The starting design is a 64-residue minibinder that lays two helices against its target, a PqqD family protein from Gammaproteobacteria.

Target sequence: MDKTQYFYRTAIFTRKDNQVSLVDIEKPDDTTPMEDWMAIVVSLADGRHTVNELIAYMGSQYRSAPQELEDTLHSVLERLQEGKIVQLSEQAVELPYYLAEPIESLDIEKAKKLIKEDGYIHH

Starting binder sequence: DEEKFVKNALKFLLFLYKKAGATEKSVLELFSDYAFFASLEGTEESKKFIKKLKKKMEEFEKEN

Here is the predicted structure of the unmutated complex.
């Protein structure tokens, strides 16, 4: 994986009571909770961080062998791409309104309008 | 709670692959990722839970 690439969210998320979860804005009670380490990856996926920066940050949070951590994070990003939760880009990415912040920080009516206009599909 | 950890991991797997068939390789790699972080955060109990999760996910693939 090219570590100079940026990674960015393509799925809507919530942050409630220190639990980060994936959510369908049309079904806000149906959440998919994430483990803390995965939540960190998704939280940093703002389109302004590179894979190198992710590896460095996670290395500061978890005391592990650096190569094993890096290999694991490559695998995590590949799995998240398969699930259409994250994508990679050669350039920094500006996220749509409804992906830039957790759902609790959004004007829900505005978010739903933009989702419909953009054709976003909850997976 | 070991049952909750397994339940949440399975829910996330189902979310991740619900529209496209998961390959055995992808499922096993996700398992390895869970196992890695469980070993950093937890005890030998966490490693035991990841083995149970791997078995459950293999059973899920056979049913689909």
């Amino acid at each position: 994986m090219d570590k100079t690439q940026y990674f960015y969210r393509t799925a809507i998320f919530t942050r409630k009571d220190n639990q980060v979860s994936l959510v369908d804005i049309e079904k806000p009670d149906d959440t998919t909770p994430m483990e803390d380490w995965m939540a960190i990856v998704v939280s940093l996926a703002d389109g302004r961080h590179t894979v190198n920066e992710l590896i460095a940050y996670m290395g500061s949070q978890y005391r592990s062998a650096p190569q094993e951590l890096e290999d694991t994070l490559h695998s995590v990003l590949e799995r998240l791409q398969e699930g259409k939760i994250v994508q990679l880009s050669e350039q920094a990415v500006e996220l749509p309104y409804y992906l830039a912040e957790p759902i609790e920080s959004l004007d829900i009516e505005k978010a739903k309008k933009l989702i419909k206009e953009d054709g976003y599909i909850h997976h | 709670d070991e049952e909750k950890f397994v339940k949440n991991a399975l829910k996330f797997l189902l979310f991740l692959y619900k529209k496209a068939g998961a390959t055995e390789k992808s499922v096993l790699e996700l398992f390895s990722d869970y196992a890695f972080f469980a070993s950093l955060e937890g005890t030998e109990e966490s490693k035991k839970f990841i083995k149970k999760l791997k078995k459950k996910m293999e059973e899920f693939e056979k049913e689909n």

On the binder's first helix, F12 sits among target T32, M34, M38, L80 and I85, with binder F15 and L16 packed nearby. On the second helix, F36, F37 and L40 cover a patch that includes target W37, M58, Y62, L69 and T72. Hydrogen bonds join binder K11 to the backbone of target T31, binder S26 to target E82, and binder D33 to target S75. None of these binders has been made or assayed; all structures and outcomes are computed.

## Round 1

Q: Is F to H at position 5, with S to R at position 26, a predicted binding upgrade over the starting design?

A: Yes, it's an upgrade, and this variant becomes the incumbent. On the first helix, H5 keeps the phenylalanine's packing against target E35 and adds a hydrogen bond to it. On the second, R26 replaces serine's hydrogen bond to target E82 with a salt bridge, but lies against the like-charged target R79. This round alone cannot divide the credit.

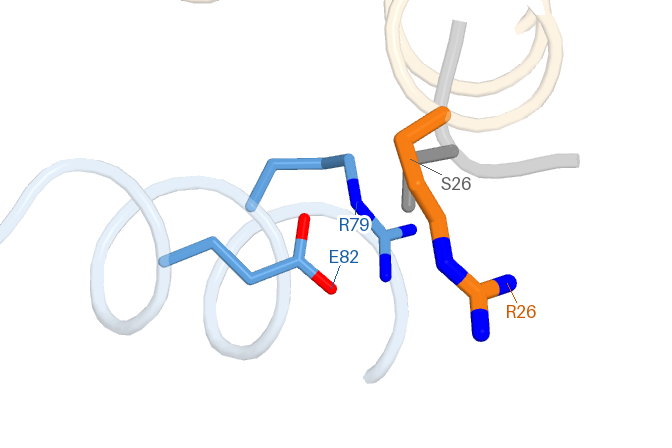
S to R at position 26 near target R79 and E82, with the old side chain gray, the new one orange and target residues blue. The close-ups each come from a single predicted structure, whose polar contacts are dashed; only those that persist from model to model count as bonds in the text.

## Round 2

Q: Might the variant with K to T at position 19 be expected to bind more poorly?

A: Yes, far poorer binding is expected, and no reliable bound arrangement emerges. Binder K19 only grazes target H123, so its contacts hardly explain the loss. Threonine's branching close to the backbone may unsettle the first helix.

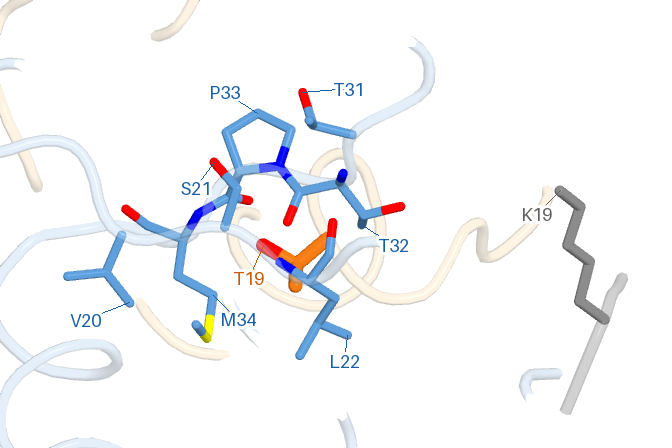
K to T at position 19, overlaid on the incumbent's pose, with target L22, T32 and M34.

## Round 3

Q: Does F to W at position 12, with F to L at position 37, represent an improvement in predicted binding?

A: No, a large regression, with no trustworthy placement on the target. In the incumbent, F12 contacts target T32, M34, M38 and I85, while binder F37 contacts target W37, M58, Y62, L69 and T72. Tryptophan may crowd the first site, or leucine may underfill the second.

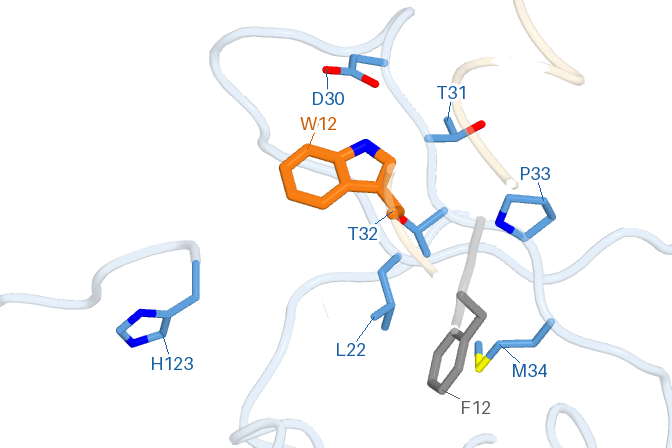
F to W at position 12, overlaid on the incumbent's pose, with target L22, T32 and M34.

## Round 4

Q: Is F to Y at position 37 a predicted binding upgrade over the incumbent?

A: No, it's a steep downgrade, and the binder's position becomes uncertain. Tyrosine adds only a hydroxyl to a ring that sits among target W37, M58 and L69. This largely nonpolar pocket probably lacks room or a hydrogen-bond partner for it.

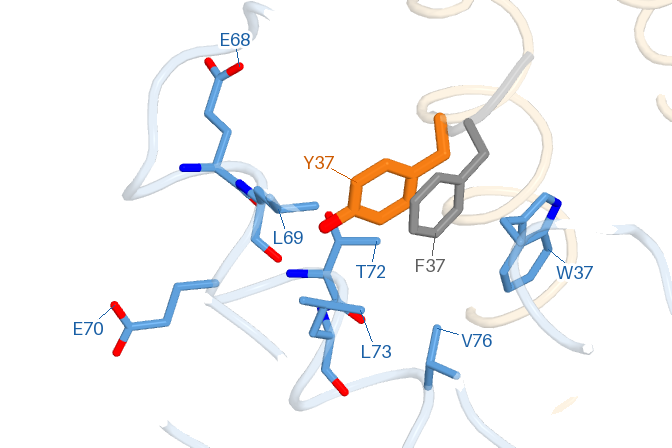
F to Y at position 37, overlaid on the incumbent's pose, with target W37, L69 and L73.

## Round 5

Q: Might F to V at position 36 be expected to weaken binding?

A: Yes, much weaker binding is expected. On the second helix, F36 lies across target E68, L69 and T72, whereas the valine variant has no dependable fit. Valine is shorter and less suited to helices, so it may lose both reach and local stability.

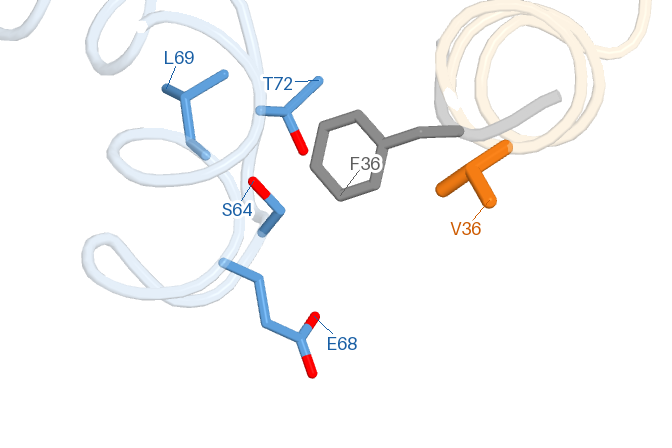
F to V at position 36, overlaid on the incumbent's pose, with target E68, L69 and T72.

## Round 6

Q: Does F to S at position 12, with L to Q at position 40, improve modelled binding?

A: No, it is a major regression that leaves the complex ill-defined. Serine removes the ring lying against target M34 and M38, and glutamine puts a polar group where leucine meets target Y62 and S64. Lost nonpolar packing at either site could be responsible.

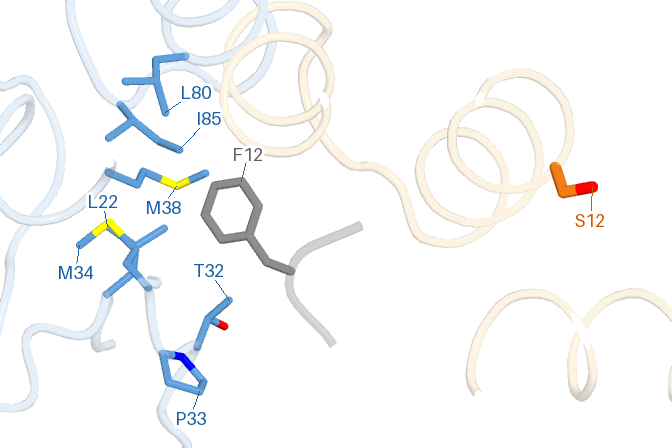
F to S at position 12, overlaid on the incumbent's pose, with target M34, M38 and I85.

## Round 7

Q: Is K to L at position 11, with R to Q at position 26, an upgrade for computed binding?

A: No, it's a large downgrade, without a convincing bound structure. Binder K11 forms a salt bridge with target D30, hydrogen bonds to the T31 backbone and rests on P33; leucine can make neither polar contact. Glutamine also gives up the salt bridge to target E82, and the two effects cannot be separated.

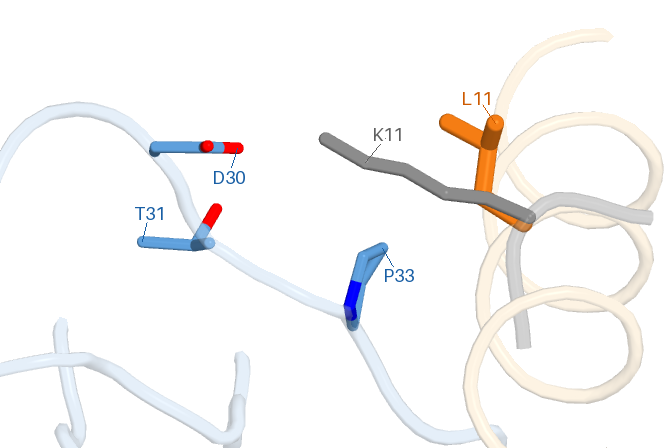
K to L at position 11, overlaid on the incumbent's pose, with target D30, T31 and P33.

## Round 8

Q: Might the variant with F to I at position 12 be expected to bind more poorly?

A: Yes, poorer binding is expected. Binder I12 still touches target T32 and M38 but loses phenylalanine's contacts with M34 and I85. Being hydrophobic is apparently not enough here, and the ring's breadth seems to help span the site.

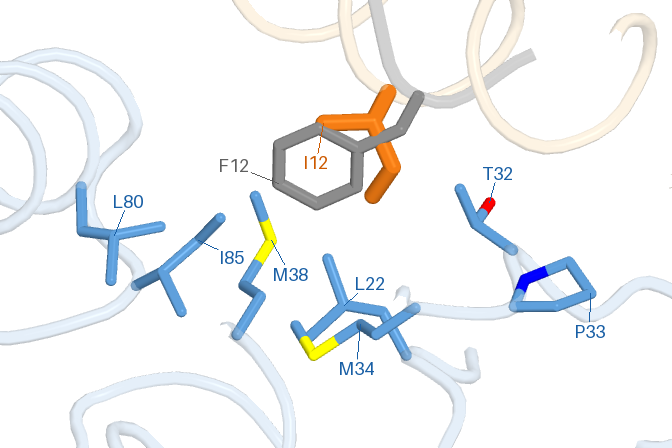
F to I at position 12, with target T32, M34, M38 and I85.

## Round 9

Q: Does F to W at position 15 represent an improvement in predicted binding?

A: No, a severe regression. On the first helix, F15 rests against target L22 and T32, but with tryptophan the binder cannot be placed reliably. The larger ring system may not fit between the helix and the target.

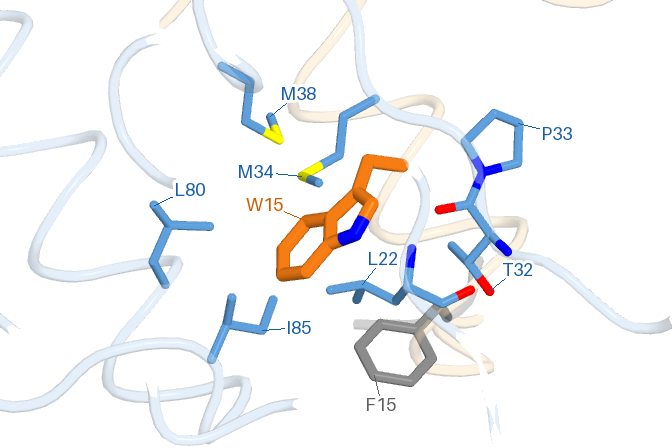
F to W at position 15, overlaid on the incumbent's pose, with target L22, T32 and I85.

## Round 10

Q: Is H to Y at position 5 a predicted binding upgrade over the incumbent?

A: No, it's a large downgrade. Binder Y5 still lies against target E35 but trades histidine's hydrogen bond to it for one to target W37, while binder N8 gains a bond to E35. The histidine's bond may be especially well placed, though these contacts do not account for so large a drop.

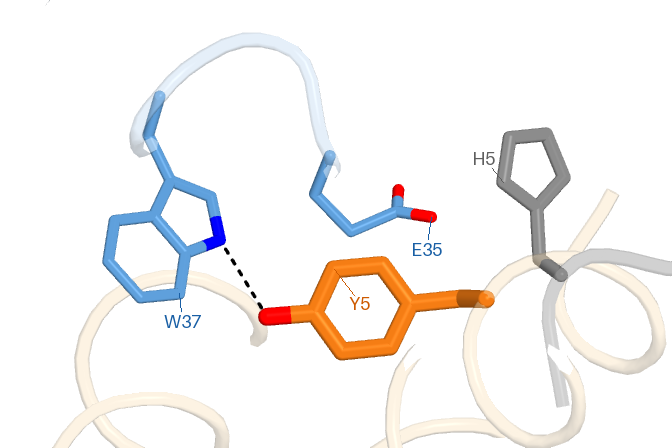
H to Y at position 5, with target E35 and W37.

## Round 11

Q: Might F to N at position 37 be expected to weaken binding?

A: Yes, far weaker binding is expected, with no clear docking position. Asparagine is small and polar, so it probably cannot replace the ring's packing against target W37, M58, Y62 and L69, and burying its amide would cost hydrogen bonds to water.

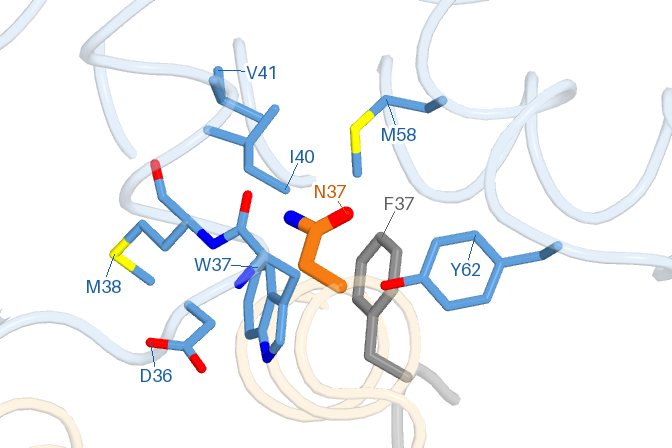
F to N at position 37, overlaid on the incumbent's pose, with target W37, M58 and Y62.

## Round 12

Q: Does K to Y at position 11, with L to Q at position 30, improve computed binding?

A: No, it is a large regression, and the new contacts cannot be read with confidence. Tyrosine lacks the charge that pairs binder K11 with target D30. On the second helix, glutamine replaces a nonpolar side chain lying against target M38 and R79. Either mutation could do the damage.

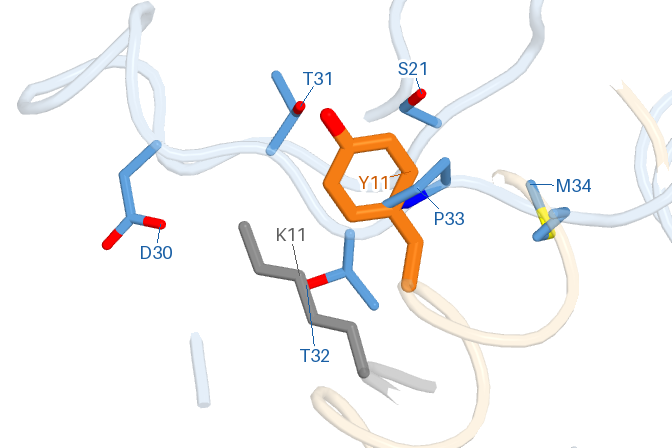
K to Y at position 11, overlaid on the incumbent's pose, with target D30, T31 and P33.

## Round 13

Q: Is L to P at position 40 an upgrade for modelled binding?

A: No, it's a sharp downgrade that yields no credible complex. Binder L40 leans on target Y62 and S64. Proline has less reach and cannot donate a backbone hydrogen bond, so it may also distort the helix that presents binder F36 and F37.

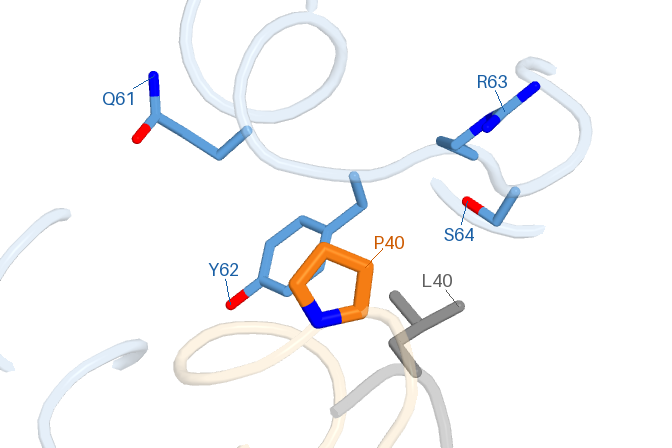
L to P at position 40, overlaid on the incumbent's pose, with target Y62 and S64.

## Round 14

Q: Might A to E at position 20, with L to K at position 30, be expected to give poorer binding?

A: Yes, much poorer binding is expected, and the bound orientation is unresolved. Binder A20 just brushes target E82 and G83, while binder L30 meets target M38 and R79. Each mutation could bring like charges together, glutamate near E82 and lysine near R79, but neither is tried alone.

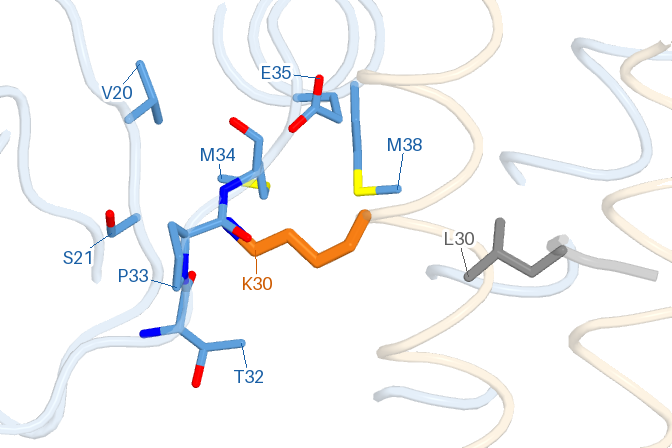
L to K at position 30, overlaid on the incumbent's pose, with target M34, E35 and M38.

## Round 15

Q: Does F to W at position 36, with F to Y at position 37, represent an improvement in predicted binding?

A: No, a large regression, with no dependable model of the interface. Both phenylalanines contact target L69 and T72, and larger rings may crowd that surface. Tyrosine alone is very costly in round 4, so this says little about the tryptophan.

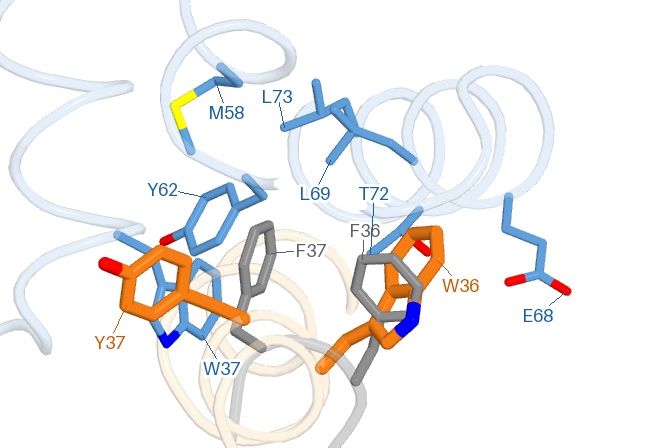
F to W at position 36 and F to Y at position 37, overlaid on the incumbent's pose, with target W37, L69 and T72.

## Round 16

Q: Is R to S at position 26 a predicted binding upgrade over the incumbent?

A: Yes, it's an upgrade, and serine is carried forward. Binder S26 exchanges the salt bridge to target E82 for a hydrogen bond and still touches target R79, now without a like charge. Relief of that repulsion plausibly helps. Elsewhere, binder F12 gains contact with target L22, and binder L16 with target E82. The design now differs from the start only by H5, which isolates that histidine as beneficial.

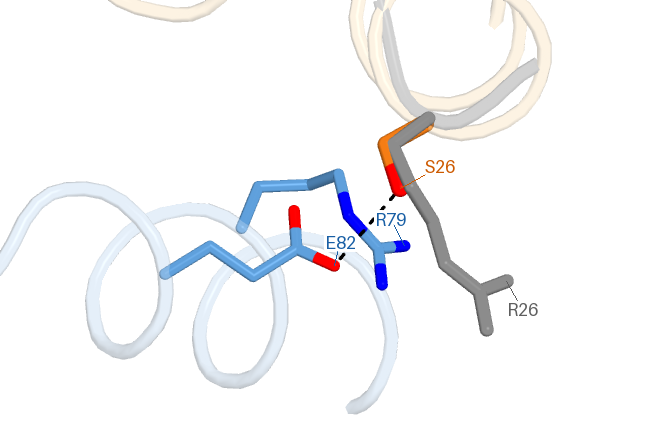
R to S at position 26, with target R79 and E82.

## Round 17

Q: Might A to V at position 22, with S to K at position 32, be expected to give poorer binding?

A: No; this variant is predicted to bind better, and both mutations are kept. In the binder's loop, A22 scarcely reaches target E82, whereas V22 packs against it. Position 32, on the second helix, makes no lasting target contact before or after.

Binder F15, A20 and F37 gain contacts with target H123, G83 and L73, respectively. Meanwhile, binder L16 loses target R79 and E82, and binder K19 loses a hydrogen bond to the backbone of target H123. Valine's added packing may help, as may lysine's greater preference for helices, but neither is isolated.

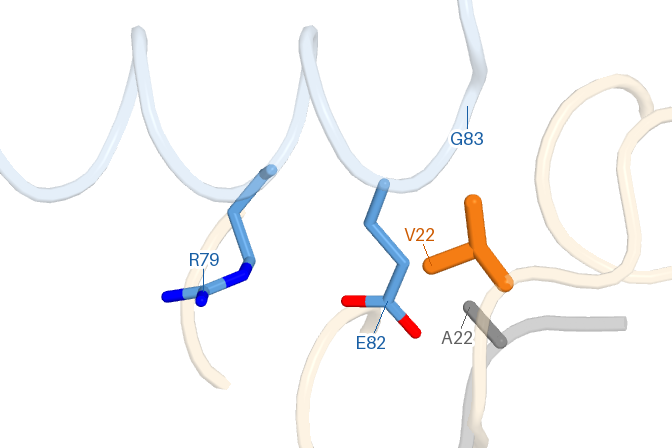
A to V at position 22, with target R79, E82 and G83.

## The final design

The best design is the round 17 variant, predicted to bind far better than the start. It carries F to H at position 5, A to V at position 22 and S to K at position 32.

Final binder sequence: DEEKHVKNALKFLLFLYKKAGVTEKSVLELFKDYAFFASLEGTEESKKFIKKLKKKMEEFEKEN

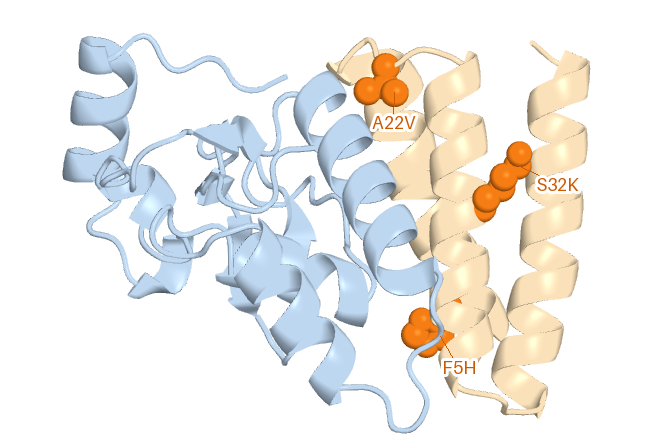
The final complex, with the target pale blue, the binder pale orange and side chains that differ from the start as orange spheres.

## What this target wants

The predictions favor phenylalanine at binder positions 12, 15, 36 and 37. The first pair covers the surface around target L22, T32, M34 and M38, and the second the surface around target W37, M58, L69 and T72. Shape appears to matter as much as hydrophobicity: smaller side chains fare worse at 12 and 36, a larger one at 15, and even an added hydroxyl at 37. Binder L30, Y34 and L40 extend the packing.

Around this core, the predictions favor histidine at binder position 5, bonded to target E35, and serine over arginine at 26, where target R79 adjoins E82. Binder K11 and D33 retain hydrogen bonds to target T31 and S75, though neither is tested alone, and binder V22 and K32 are supported only as a pair.

The predictions argue against tyrosine at binder position 5, threonine at 19 and proline at 40. On the weaker evidence of paired mutations, they also discourage replacing K11, placing an acid at 20, or putting polar side chains at 30 and 40.